# A minibinder for RecX from Clostridia

The target was the regulatory protein RecX from Clostridia, and the binder was a 66-residue minibinder.

Target sequence: MYDNIEEFDKLKTKILKYIMYKKRTEKEVIQKFSSSVDQNLLEDVIEHLKEIGYINDESYIERAVNEFMAINTLSIREMKNKLYAKGISSDIIDWYFEKNEDEIVEYELRCAKKIILKKQPQMEREEIEQFLYRKGYSLEITKEAFEEV
Starting binder sequence: MTLEEKKELLFDNSDSFIATAFFEAVENGDYEDWDSSEKKVAKKAFKKELKKLGITAEELGFKFPD

Structure prediction before any mutation:
Amino acid sequence: MYDNIEEFDKLKTKILKYIMYKKRTEKEVIQKFSSSVDQNLLEDVIEHLKEIGYINDESYIERAVNEFMAINTLSIREMKNKLYAKGISSDIIDWYFEKNEDEIVEYELRCAKKIILKKQPQMEREEIEQFLYRKGYSLEITKEAFEEV
Amino acid sequence: MTLEEKKELLFDNSDSFIATAFFEAVENGDYEDWDSSEKKVAKKAFKKELKKLGITAEELGFKFPD
Repeated sequence: MYDNIEEFDKLKTKILKYIMYKKRTEKEVIQKFSSSVDQNLLEDVIEHLKEIGYINDESYIERAVNEFMAINTLSIREMKNKLYAKGISSDIIDWYFEKNEDEIVEYELRCAKKIILKKQPQMEREEIEQFLYRKGYSLEITKEAFEEV
Repeated sequence: MTLEEKKELLFDNSDSFIATAFFEAVENGDYEDWDSSEKKVAKKAFKKELKKLGITAEELGFKFPD
């Protein structure tokens, strides 16, 4: 029991150092430490760090999406793919984008309109629609963006 | 360190999503579709991130686009 408490504090300190220089997803922390420590100990320390807010995949998504939205270049599909690659569950990702639907739609319209304005001098509407579709924009967003340009 | 290890250093240690998105967009060609203001903001963020991490564009095998 006492040794387990000491081991808990040692592992917690190591994980805190790992996330001190860069925010990490839960999966990144698991992958970093899973081969070097007892699985039950790792699970207990991770759960503690989640409870006190040092590991928080929802906060990770929020920061990432806010930064991506600052440059108006990535589609929502592209953002989701980058977040999925970090090991965040699709349930948390989908919940975040659903919860923030109004802001997401505003962003998508802004990005689609920018693409339309840039490409209209050289491309027919149907070609632009195909480009937007391949990049991840819905038919509804594309139609509205054309109405607003 | 190898070129690939230097790239992993950038992606593993960067707190800037804009900087890594810029790097990827230049490598895959998507950068050409960005407007000038987006290019300027992202380039600045990337340069700042490289200074912070102590890596050079040359070490990444990265050539700045026009």

Every structure and every effect on binding described here came from computation, not from an experiment.

## Around the target's Tyr21

Trial 1 made a single substitution on the binder's helix 3, Lys52 to Arg. The grip of the variant on the target was predicted to tighten. Lys52 had made no lasting contact with the target, whereas the side chain of Arg52 formed a hydrogen bond to the backbone of the target's Tyr21. Both residues are positively charged, but arginine has a broader polar end and can form more hydrogen bonds, which may be why it found a partner here. Nearby, the binder's Asn13 gained a side-chain hydrogen bond to Arg24 of the target, and Asp15 gained one to the backbone of Lys23. The backbone of Ser14 now bonded to Lys22, while the backbone bond from Trp34 to Lys118 disappeared. Arg52 was carried forward.

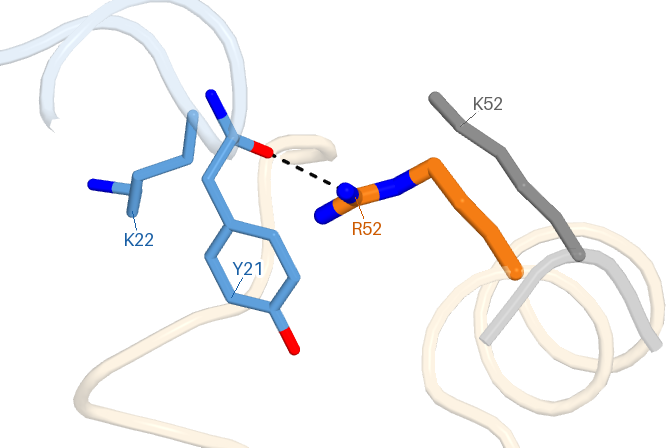
The Lys52 to Arg substitution beside the target's Tyr21 and Lys22, with the old side chain in gray, the new one in orange and the target's residues in blue. Dashes in these pictures mark polar contacts in a single prediction; the text follows the consensus of the predictions, so the two can differ.

Trial 2 combined Asn13 to Val, at the end of helix 1, with Glu32 to Tyr, in the loop before helix 3. This variant was predicted to bind the target far less tightly than the parent sequence. Asn13 had rested against the target's Tyr21 and hydrogen-bonded to Arg24; Val13 only grazed Tyr21 and Lys22. Residue 32 made no more than a light touch on Lys118 in either form. The side-chain bonds from Asp15 to the Lys23 backbone and from Arg52 to the Tyr21 backbone were lost too, though the backbone of Asp12 gained a bond to Lys22. Valine's side chain cannot hydrogen-bond, which may have contributed, but the two substitutions were not tested apart. Neither was kept.

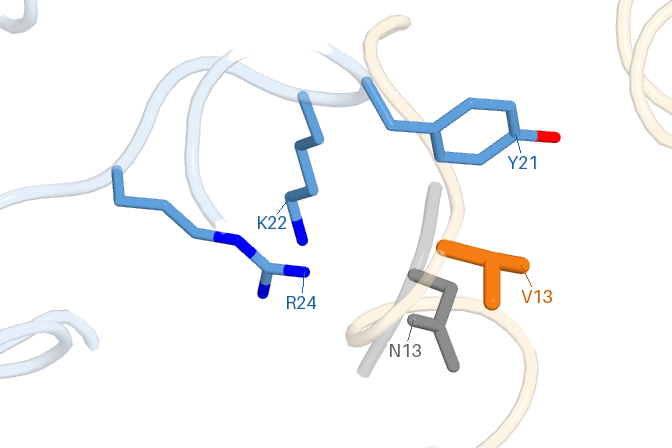
The Asn13 to Val substitution, with the target's Tyr21, Lys22 and Arg24.

## The loops facing Lys22 and Ile71

Trial 3 changed two loop residues, Ser14 to Tyr and Trp34 to Ser. The complex was predicted to form far less readily. In the parent sequence, the backbone of Ser14 bonded to the target's Lys22, and the ring of Trp34 lay against Ile71 and Thr73. The variant could not be placed on the target with any confidence, so it had no new contacts worth reading. Serine is small and polar and cannot replace the broad aromatic surface of tryptophan, which is one plausible cause; the bulk of Tyr14 is another. The parent sequence stood.

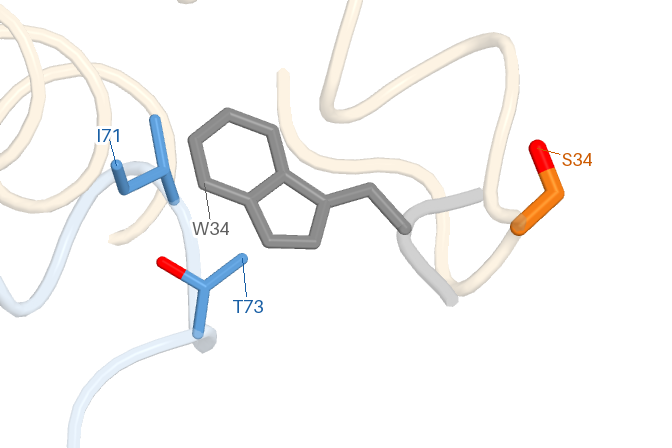
The Trp34 to Ser substitution, laid onto the earlier design's pose, near the target's Ile71 and Thr73.

Trial 4 paired Asp12 to Glu, on helix 1, with Asp30 to Pro, in the loop after helix 2. Predicted binding was weaker. The backbone bond at position 12 moved from the target's Arg24 to Lys22. Asp30 had sat close to Glu78, a residue of like charge, but had also formed a salt bridge with Lys135; Pro30 kept no lasting contact. Proline carries no charge, so the change probably removed an attraction along with a repulsion. Elsewhere, Asn13 lost its bond to Arg24, Phe17 moved off Arg63 and onto Lys86, and Ile18 left Ile71, while Glu38 gained a hydrogen bond to Asn72. The pair was dropped, with no way to tell which member mattered more.

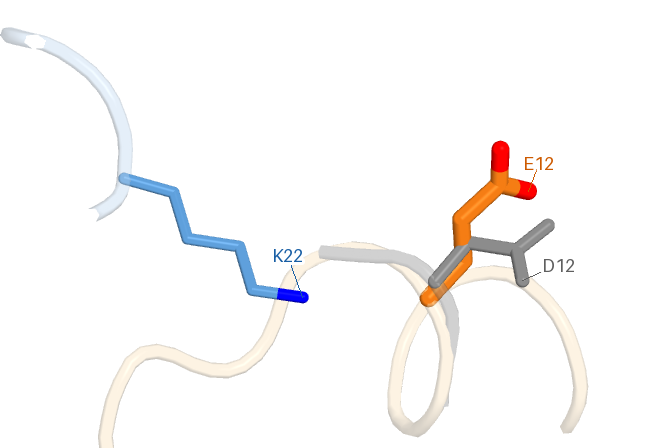
The Asp12 to Glu substitution, with the target's Lys22.

## Helix 2 against Tyr60, Phe68 and Leu74

Trial 5 joined Ser14 to Ala, in the first loop, with Phe17 to His, at the start of helix 2. The grip of this variant on the target was predicted to tighten. The bond from residue 14 to the target's Lys22 came from the binder's backbone, and it survived the loss of the serine hydroxyl. His17 still lay against Tyr60, Ala64, Glu67 and Phe68 and kept its backbone bond to Glu67, giving up only the contact with Arg63. Histidine is also aromatic, which may explain how so much of the packing was retained. The contacts do not show why the result was an improvement, or which substitution supplied it. Both were carried forward.

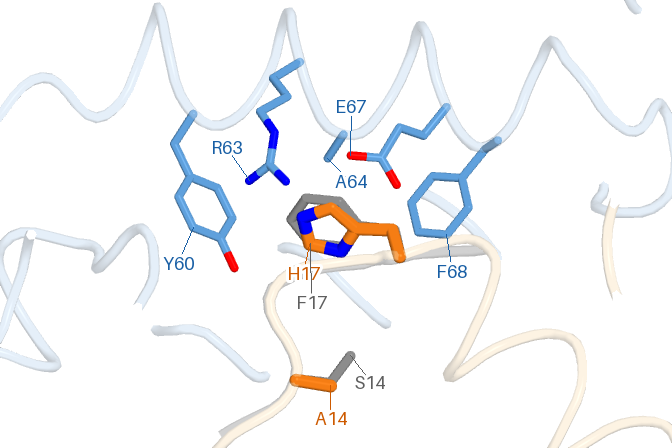
The Phe17 to His and Ser14 to Ala substitutions, with the target's Tyr60, Arg63, Ala64, Glu67 and Phe68.

Trial 6 returned to the Tyr21 side with Asn13 to Asp and Arg52 to Ala. The double variant was predicted to bind the target far less tightly than the parent sequence. Asn13 had rested on the target's Tyr21; Asp13 instead formed a salt bridge with Arg24 and a backbone bond to Lys22. Ala52 merely brushed Tyr21, where the side chain of Arg52 had bonded to its backbone. His17 gained a hydrogen bond to Tyr60, and Glu38 gained one to the backbone of Asn72. Alanine has no polar group with which to replace arginine's bond, and that loss may have outweighed the gains, although the change at position 13 could have contributed. Neither substitution was kept.

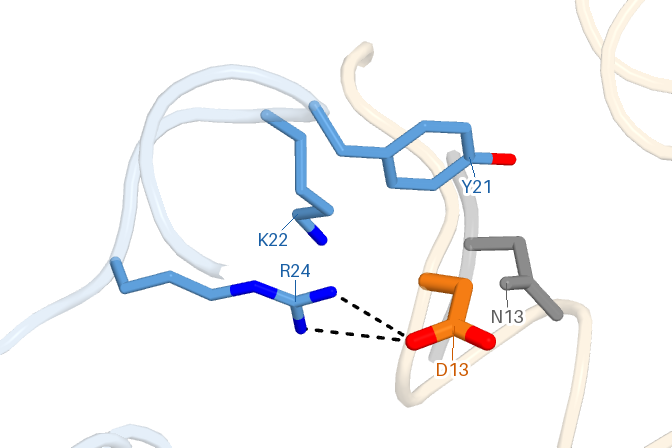
The Asn13 to Asp substitution, with the target's Tyr21, Lys22 and Arg24.

Trial 7 changed Lys6 to Ala on helix 1 and Ala21 to Leu on helix 2. The complex was predicted to form more readily. Residue 6 had no lasting contact with the target before or after. Ala21 had only grazed Ile71, while Leu21 settled against Leu74. A larger nonpolar side chain suits a nonpolar neighbor, so Leu21 is the likelier contributor, though the pair was never separated. On helix 3, Glu38 gained a side-chain hydrogen bond to the backbone of Asn72 and leaned on that residue in place of Thr73, and Val41 came to rest on Ile71. Both substitutions joined the parent sequence.

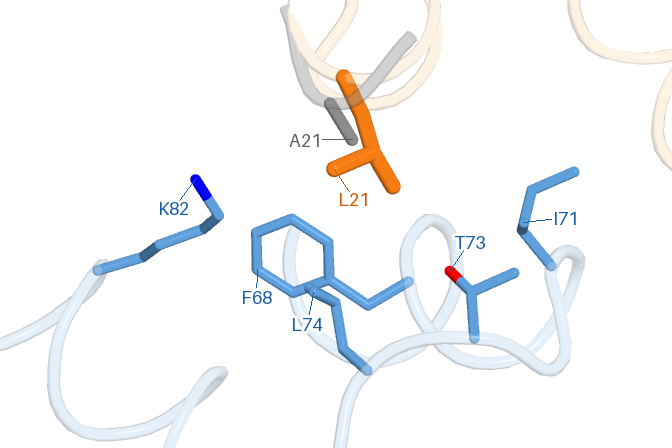
The Ala21 to Leu substitution, with the target's Phe68, Ile71, Thr73, Leu74 and Lys82.

Trial 8 combined Asp12 to Ala with Leu21 to Ser. Predicted binding was weaker. The backbone bond from position 12 to the target's Arg24 was unaffected, since it does not depend on the side chain. Ser21 made only slight contact with Phe68, Ile71, Leu74 and Lys82, and no longer packed against Leu74 as Leu21 had. Serine offers little nonpolar surface, a reasonable explanation for part of the loss. Glu38 also lost its bond to the Asn72 backbone and Val41 its contact with Ile71, while His17 gained a hydrogen bond to Tyr60. Removing the negative charge of Asp12 may have mattered as well. The parent sequence was unchanged.

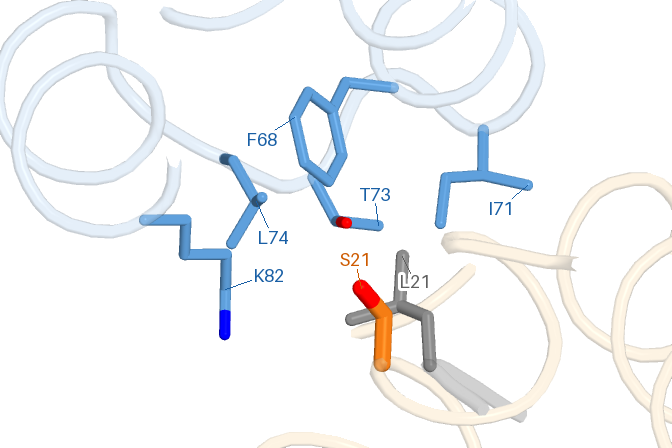
The Leu21 to Ser substitution, with the target's Phe68, Ile71, Thr73, Leu74 and Lys82.

## From the first loop to helix 3 and back

Trial 9 tested Asp15 to Glu alone, in the loop between helices 1 and 2. The grip of the variant on the target was predicted neither to tighten nor to loosen appreciably. Asp15 had packed against the target's Lys22, used its side chain to bond to the Lys23 backbone, and met Arg63 through both a backbone bond and a salt bridge. Glu15 kept the contacts with Lys22 and Lys23 but lost both links to Arg63. The negative charge was preserved in a strongly positive neighborhood, which may be why the lost links cost so little. Asp15 was retained.

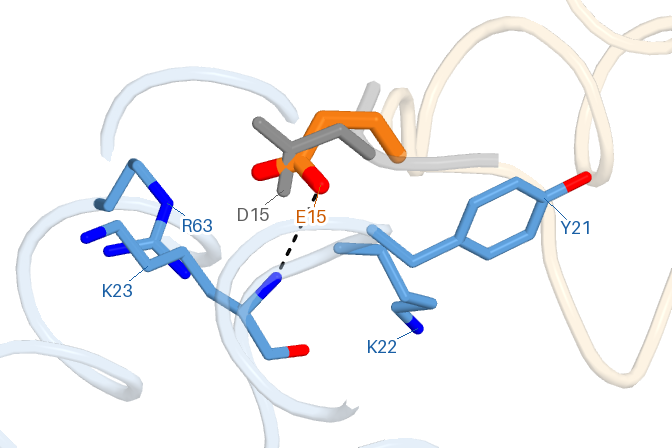
The Asp15 to Glu substitution, with the target's Tyr21, Lys22, Lys23 and Arg63.

Trial 10 made one change on helix 3, Val41 to Leu. The variant was predicted to bind the target more tightly than the parent sequence. Val41 had packed against the target's Ile71, whereas Leu41 made only light contact with Ala70 and Ile71, and Glu38 stopped leaning on Asn72. On contacts alone this looks like a small retreat, so they do not explain the gain. Leucine did at least keep the position nonpolar beside nonpolar neighbors. Leu41 was carried forward.

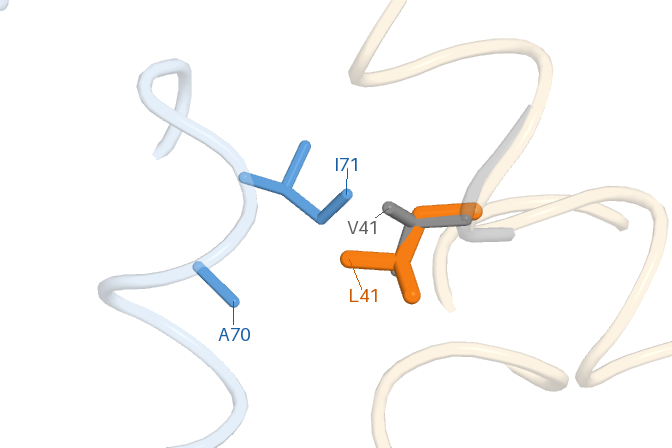
The Val41 to Leu substitution, with the target's Ala70 and Ile71.

Trial 11 replaced His17, on helix 2, with Glu. The complex was predicted to form about as readily as before. His17 had packed against the target's Tyr60, Ala64, Glu67 and Phe68. Glu17 kept all of these except the packing on Tyr60, to which it hydrogen-bonded instead, and the backbone bond to Glu67 remained. That exchange of packing for a polar contact may have left the balance level. Ser16 also gained a hydrogen bond to Glu67, and Asp33 came to rest on Lys118. His17 stayed in the parent sequence.

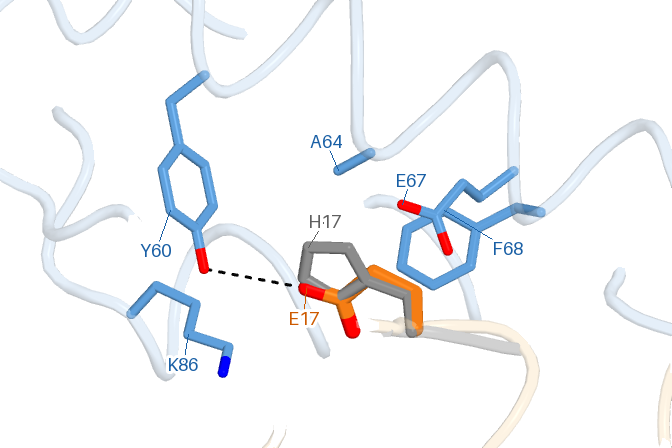
The His17 to Glu substitution, with the target's Tyr60, Ala64, Glu67, Phe68 and Lys86.

Trial 12 paired Ser16 to Asn, in the first loop, with Leu53 to Met, on helix 3. Predicted binding was stronger. Residue 16 touched the target's Arg63 and Glu67 only lightly in either form, and Met53 made a lighter contact with Tyr21 than Leu53 had. The visible gain lay elsewhere: the binder's Phe11 now packed against Ala85 and Lys86 and formed a backbone bond to Lys86. These new contacts may account for the improvement, even though Asn13 lost its bond to Arg24 and Ile18 its backbone bond to Glu67. Which substitution prompted the shift is unknown. Both were kept.

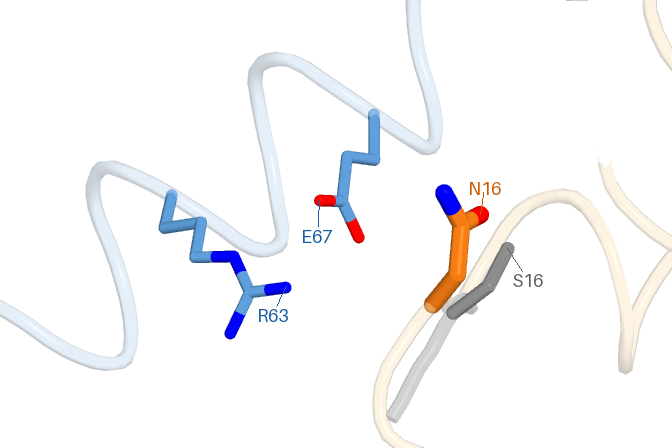
The Ser16 to Asn substitution, with the target's Arg63 and Glu67.

Trial 13 revisited position 17 with His17 to Tyr. The grip of the variant on the target was predicted to stay about the same. Tyr17 hydrogen-bonded to the target's Tyr60 and packed against Tyr60, Ala64 and Phe68, with the backbone bond to Glu67 intact; only the packing on Glu67 was lost. Leu21 also moved away from Lys82. Tyrosine, like histidine, is aromatic with a polar group, which may be why one could stand in for the other. His17 remained.

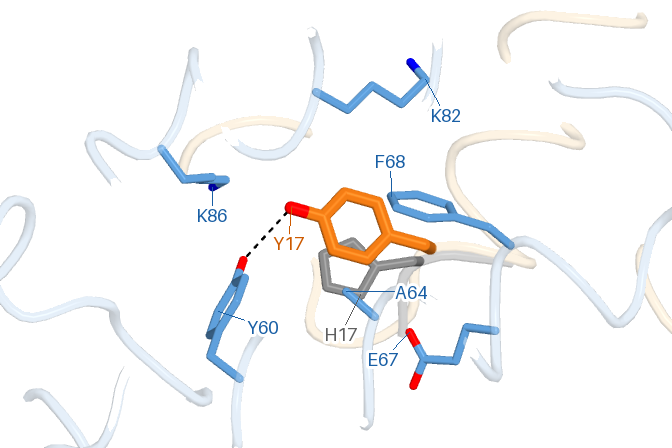
The His17 to Tyr substitution, with the target's Tyr60, Ala64, Glu67, Phe68, Lys82 and Lys86.

## Helix 3 and the loops on either side

Trial 14 combined Asn16 to Glu with Arg52 to Gln. The pair was predicted to bind the target far less tightly than the parent sequence. Glu16 kept its faint contact with the target's Glu67 but lost the one with Arg63. At position 52, the side-chain bond to the Tyr21 backbone gave way to a bond from the binder's own backbone to Tyr21, and Asn13 no longer packed on that tyrosine. Glutamine is shorter than arginine and uncharged, so it may be a poor replacement, but the new glutamate could also have done harm. Neither was carried forward.

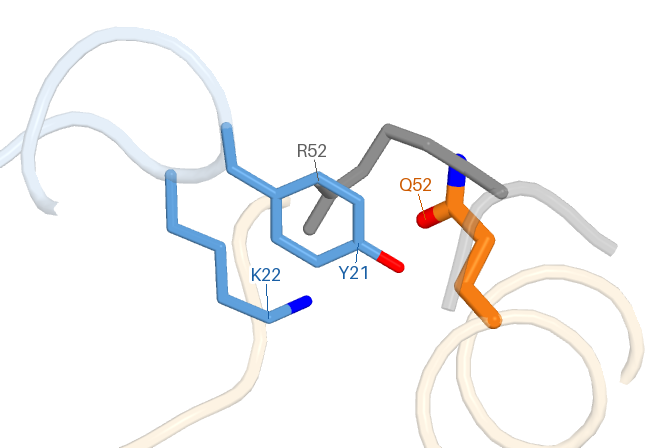
The Arg52 to Gln substitution, with the target's Tyr21 and Lys22.

Trial 15 changed Glu32 to Asp, in the loop before helix 3, and Ala42 to Phe, on the helix itself. The complex was predicted to form far less readily. Residue 32 had no lasting contact with the target in either form. Ala42 had only skimmed the target's Ile71, whereas Phe42 packed firmly against it. The added contact evidently did not help, and the much larger side chain may have been too bulky for the space. Both substitutions were dropped.

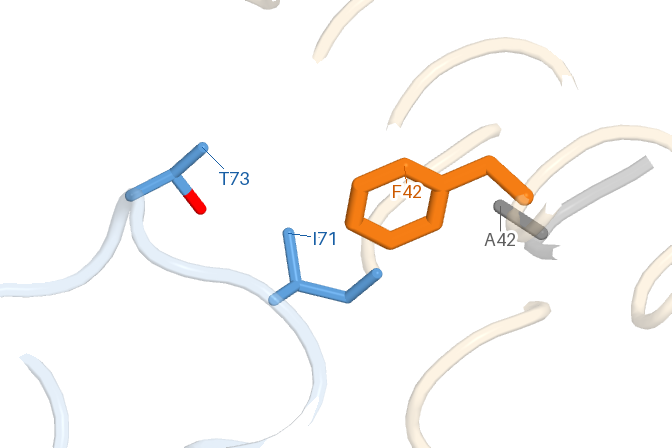
The Ala42 to Phe substitution, with the target's Ile71 and Thr73.

Trial 16 made His17 to Ile, on helix 2, and Trp34 to His, in the loop before helix 3. Predicted binding was much weaker. Ile17 held on to the target's Ala64, Glu67 and Phe68 and to the backbone bond with Glu67, but left Tyr60. His34 still packed against Thr73 but no longer reached Ile71, and Glu38 lost its bond to the Asn72 backbone. Histidine is smaller and more polar than tryptophan, so it probably covers the nonpolar Ile71 less well. The share owed to Ile17 cannot be separated. The parent sequence stood.

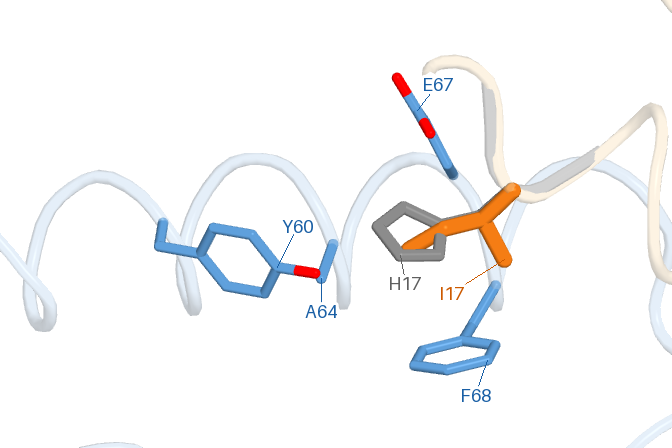
The His17 to Ile substitution, with the target's Tyr60, Ala64, Glu67 and Phe68.

Trial 17 joined Ala14 to Leu, in the first loop, with Arg52 to Gln. The grip of the variant on the target was predicted to loosen greatly. The backbone bond from residue 14 to the target's Lys22 persisted, but Gln52 had no lasting contact at all. Phe11 left Ala85 and Lys86, its backbone bonding to Lys22 instead, and His17 gained a hydrogen bond to Glu67. The loss of arginine's bond to the Tyr21 backbone is a likely factor, with the bulk of Leu14 another possibility. Neither change was kept.

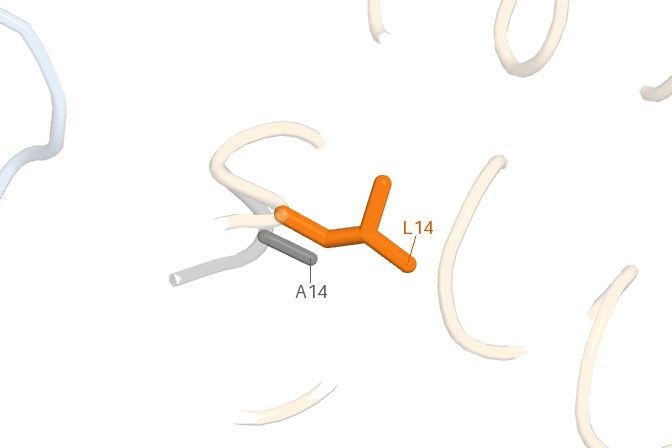
The Ala14 to Leu substitution, with no target residue close enough to be drawn.

Trial 18 tested position 14 by itself, with Ala14 to Arg. The variant was predicted to bind the target far less tightly than the parent sequence. Ala14 had offered the target's Lys22 only a backbone bond. With Arg14, the model gave no trustworthy placement, so its contacts cannot be interpreted. Size is the simplest inference, since arginine is far larger than alanine, and its positive charge near Lys22, Lys23 and Arg24 may have added to the problem. Ala14 was retained.

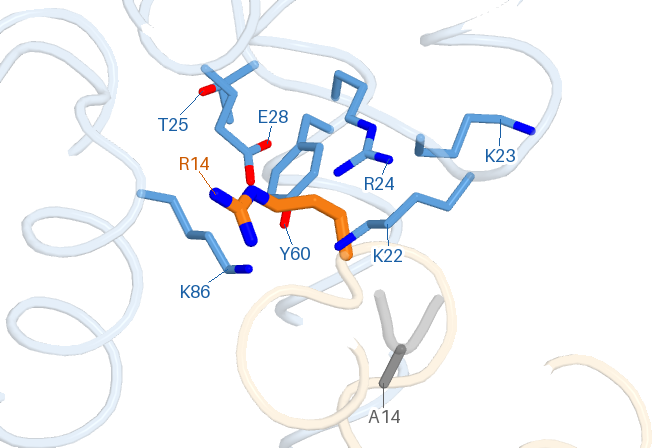
The Ala14 to Arg substitution, laid onto the earlier design's pose, near the target's Lys22, Lys23, Arg24, Thr25, Glu28, Tyr60 and Lys86.

Trial 19 likewise isolated position 42, with Ala42 to Leu on helix 3. The complex was predicted to form far less readily. Leu42 packed against the target's Ile71, but Trp34 lost its own contact with that residue. Glu38 lost its side-chain bond to Asn72, and His17 exchanged its packing on Glu67 for a hydrogen bond. The larger side chain may have displaced its neighbors, costing more than it added. Ala42 stayed.

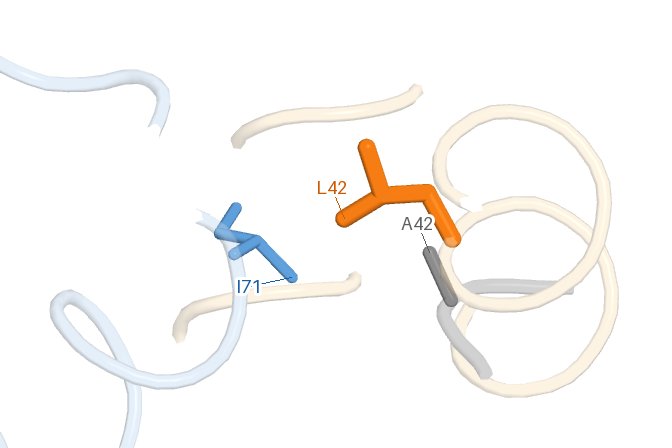
The Ala42 to Leu substitution, with the target's Ile71.

## The assembled interface

The best design overall was the parent sequence established in trial 12. It differed from the starting binder by Lys6 to Ala, Ser14 to Ala, Ser16 to Asn, Phe17 to His, Ala21 to Leu, Val41 to Leu, Lys52 to Arg and Leu53 to Met. It was predicted to bind far more strongly than the starting sequence, and its modelled interface was a confident one.

Final binder sequence: MTLEEAKELLFDNADNHIATLFFEAVENGDYEDWDSSEKKLAKKAFKKELKRMGITAEELGFKFPD

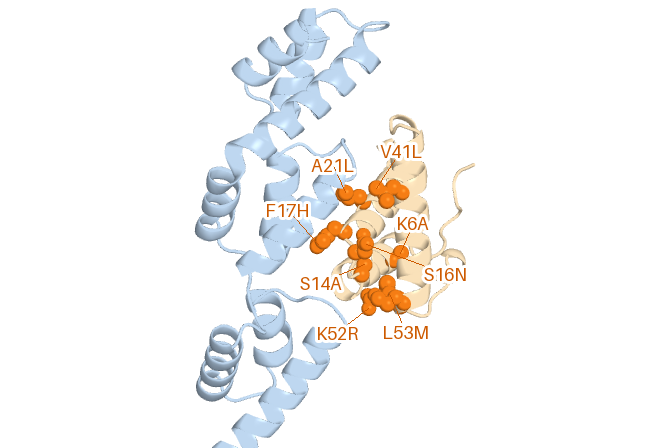
The whole final complex, with the target in pale blue, the binder in pale orange and the side chains that differ from the start shown as orange spheres.

## What this target wants from a binder

The predictions favor a binder that meets the target's Tyr21 with arginine at position 52. Lysine to arginine helped on its own, and every later replacement of that arginine accompanied a large loss, though always alongside another substitution. Asn13, which packs on the same tyrosine, is best left alone: valine and aspartate both appeared in much weaker variants, again in pairs.

Position 14 should stay small. It reaches Lys22 through its backbone, so it needs no long side chain; arginine was strongly unfavorable by itself, and tyrosine and leucine appeared in poor pairs. Next to it, position 15 calls for a negative charge facing Lys22, Lys23 and Arg63, and aspartate and glutamate served about equally.

Position 17, against Tyr60, Ala64, Glu67 and Phe68, is tolerant. Histidine, glutamate and tyrosine were predicted to be nearly equivalent, while isoleucine was seen only in a failing pair. Position 21 appears to want a nonpolar side chain such as leucine near Leu74, though its evidence comes from paired changes.

Around Ile71, the predictions favor tryptophan at position 34, where serine and histidine both accompanied large losses, and leucine at position 41. Position 42 should remain alanine: leucine alone was strongly unfavorable despite touching Ile71 more closely, and phenylalanine fared no better in a pair. Glu38, never varied, supports this side through Asn72 and a salt bridge with Lys114.

The general lesson is to avoid bulk at positions 14 and 42, and not to assume that an added contact means better binding. Several substitutions gained contacts and were still predicted to bind less well, while Val41 to Leu lost some and was predicted to bind better.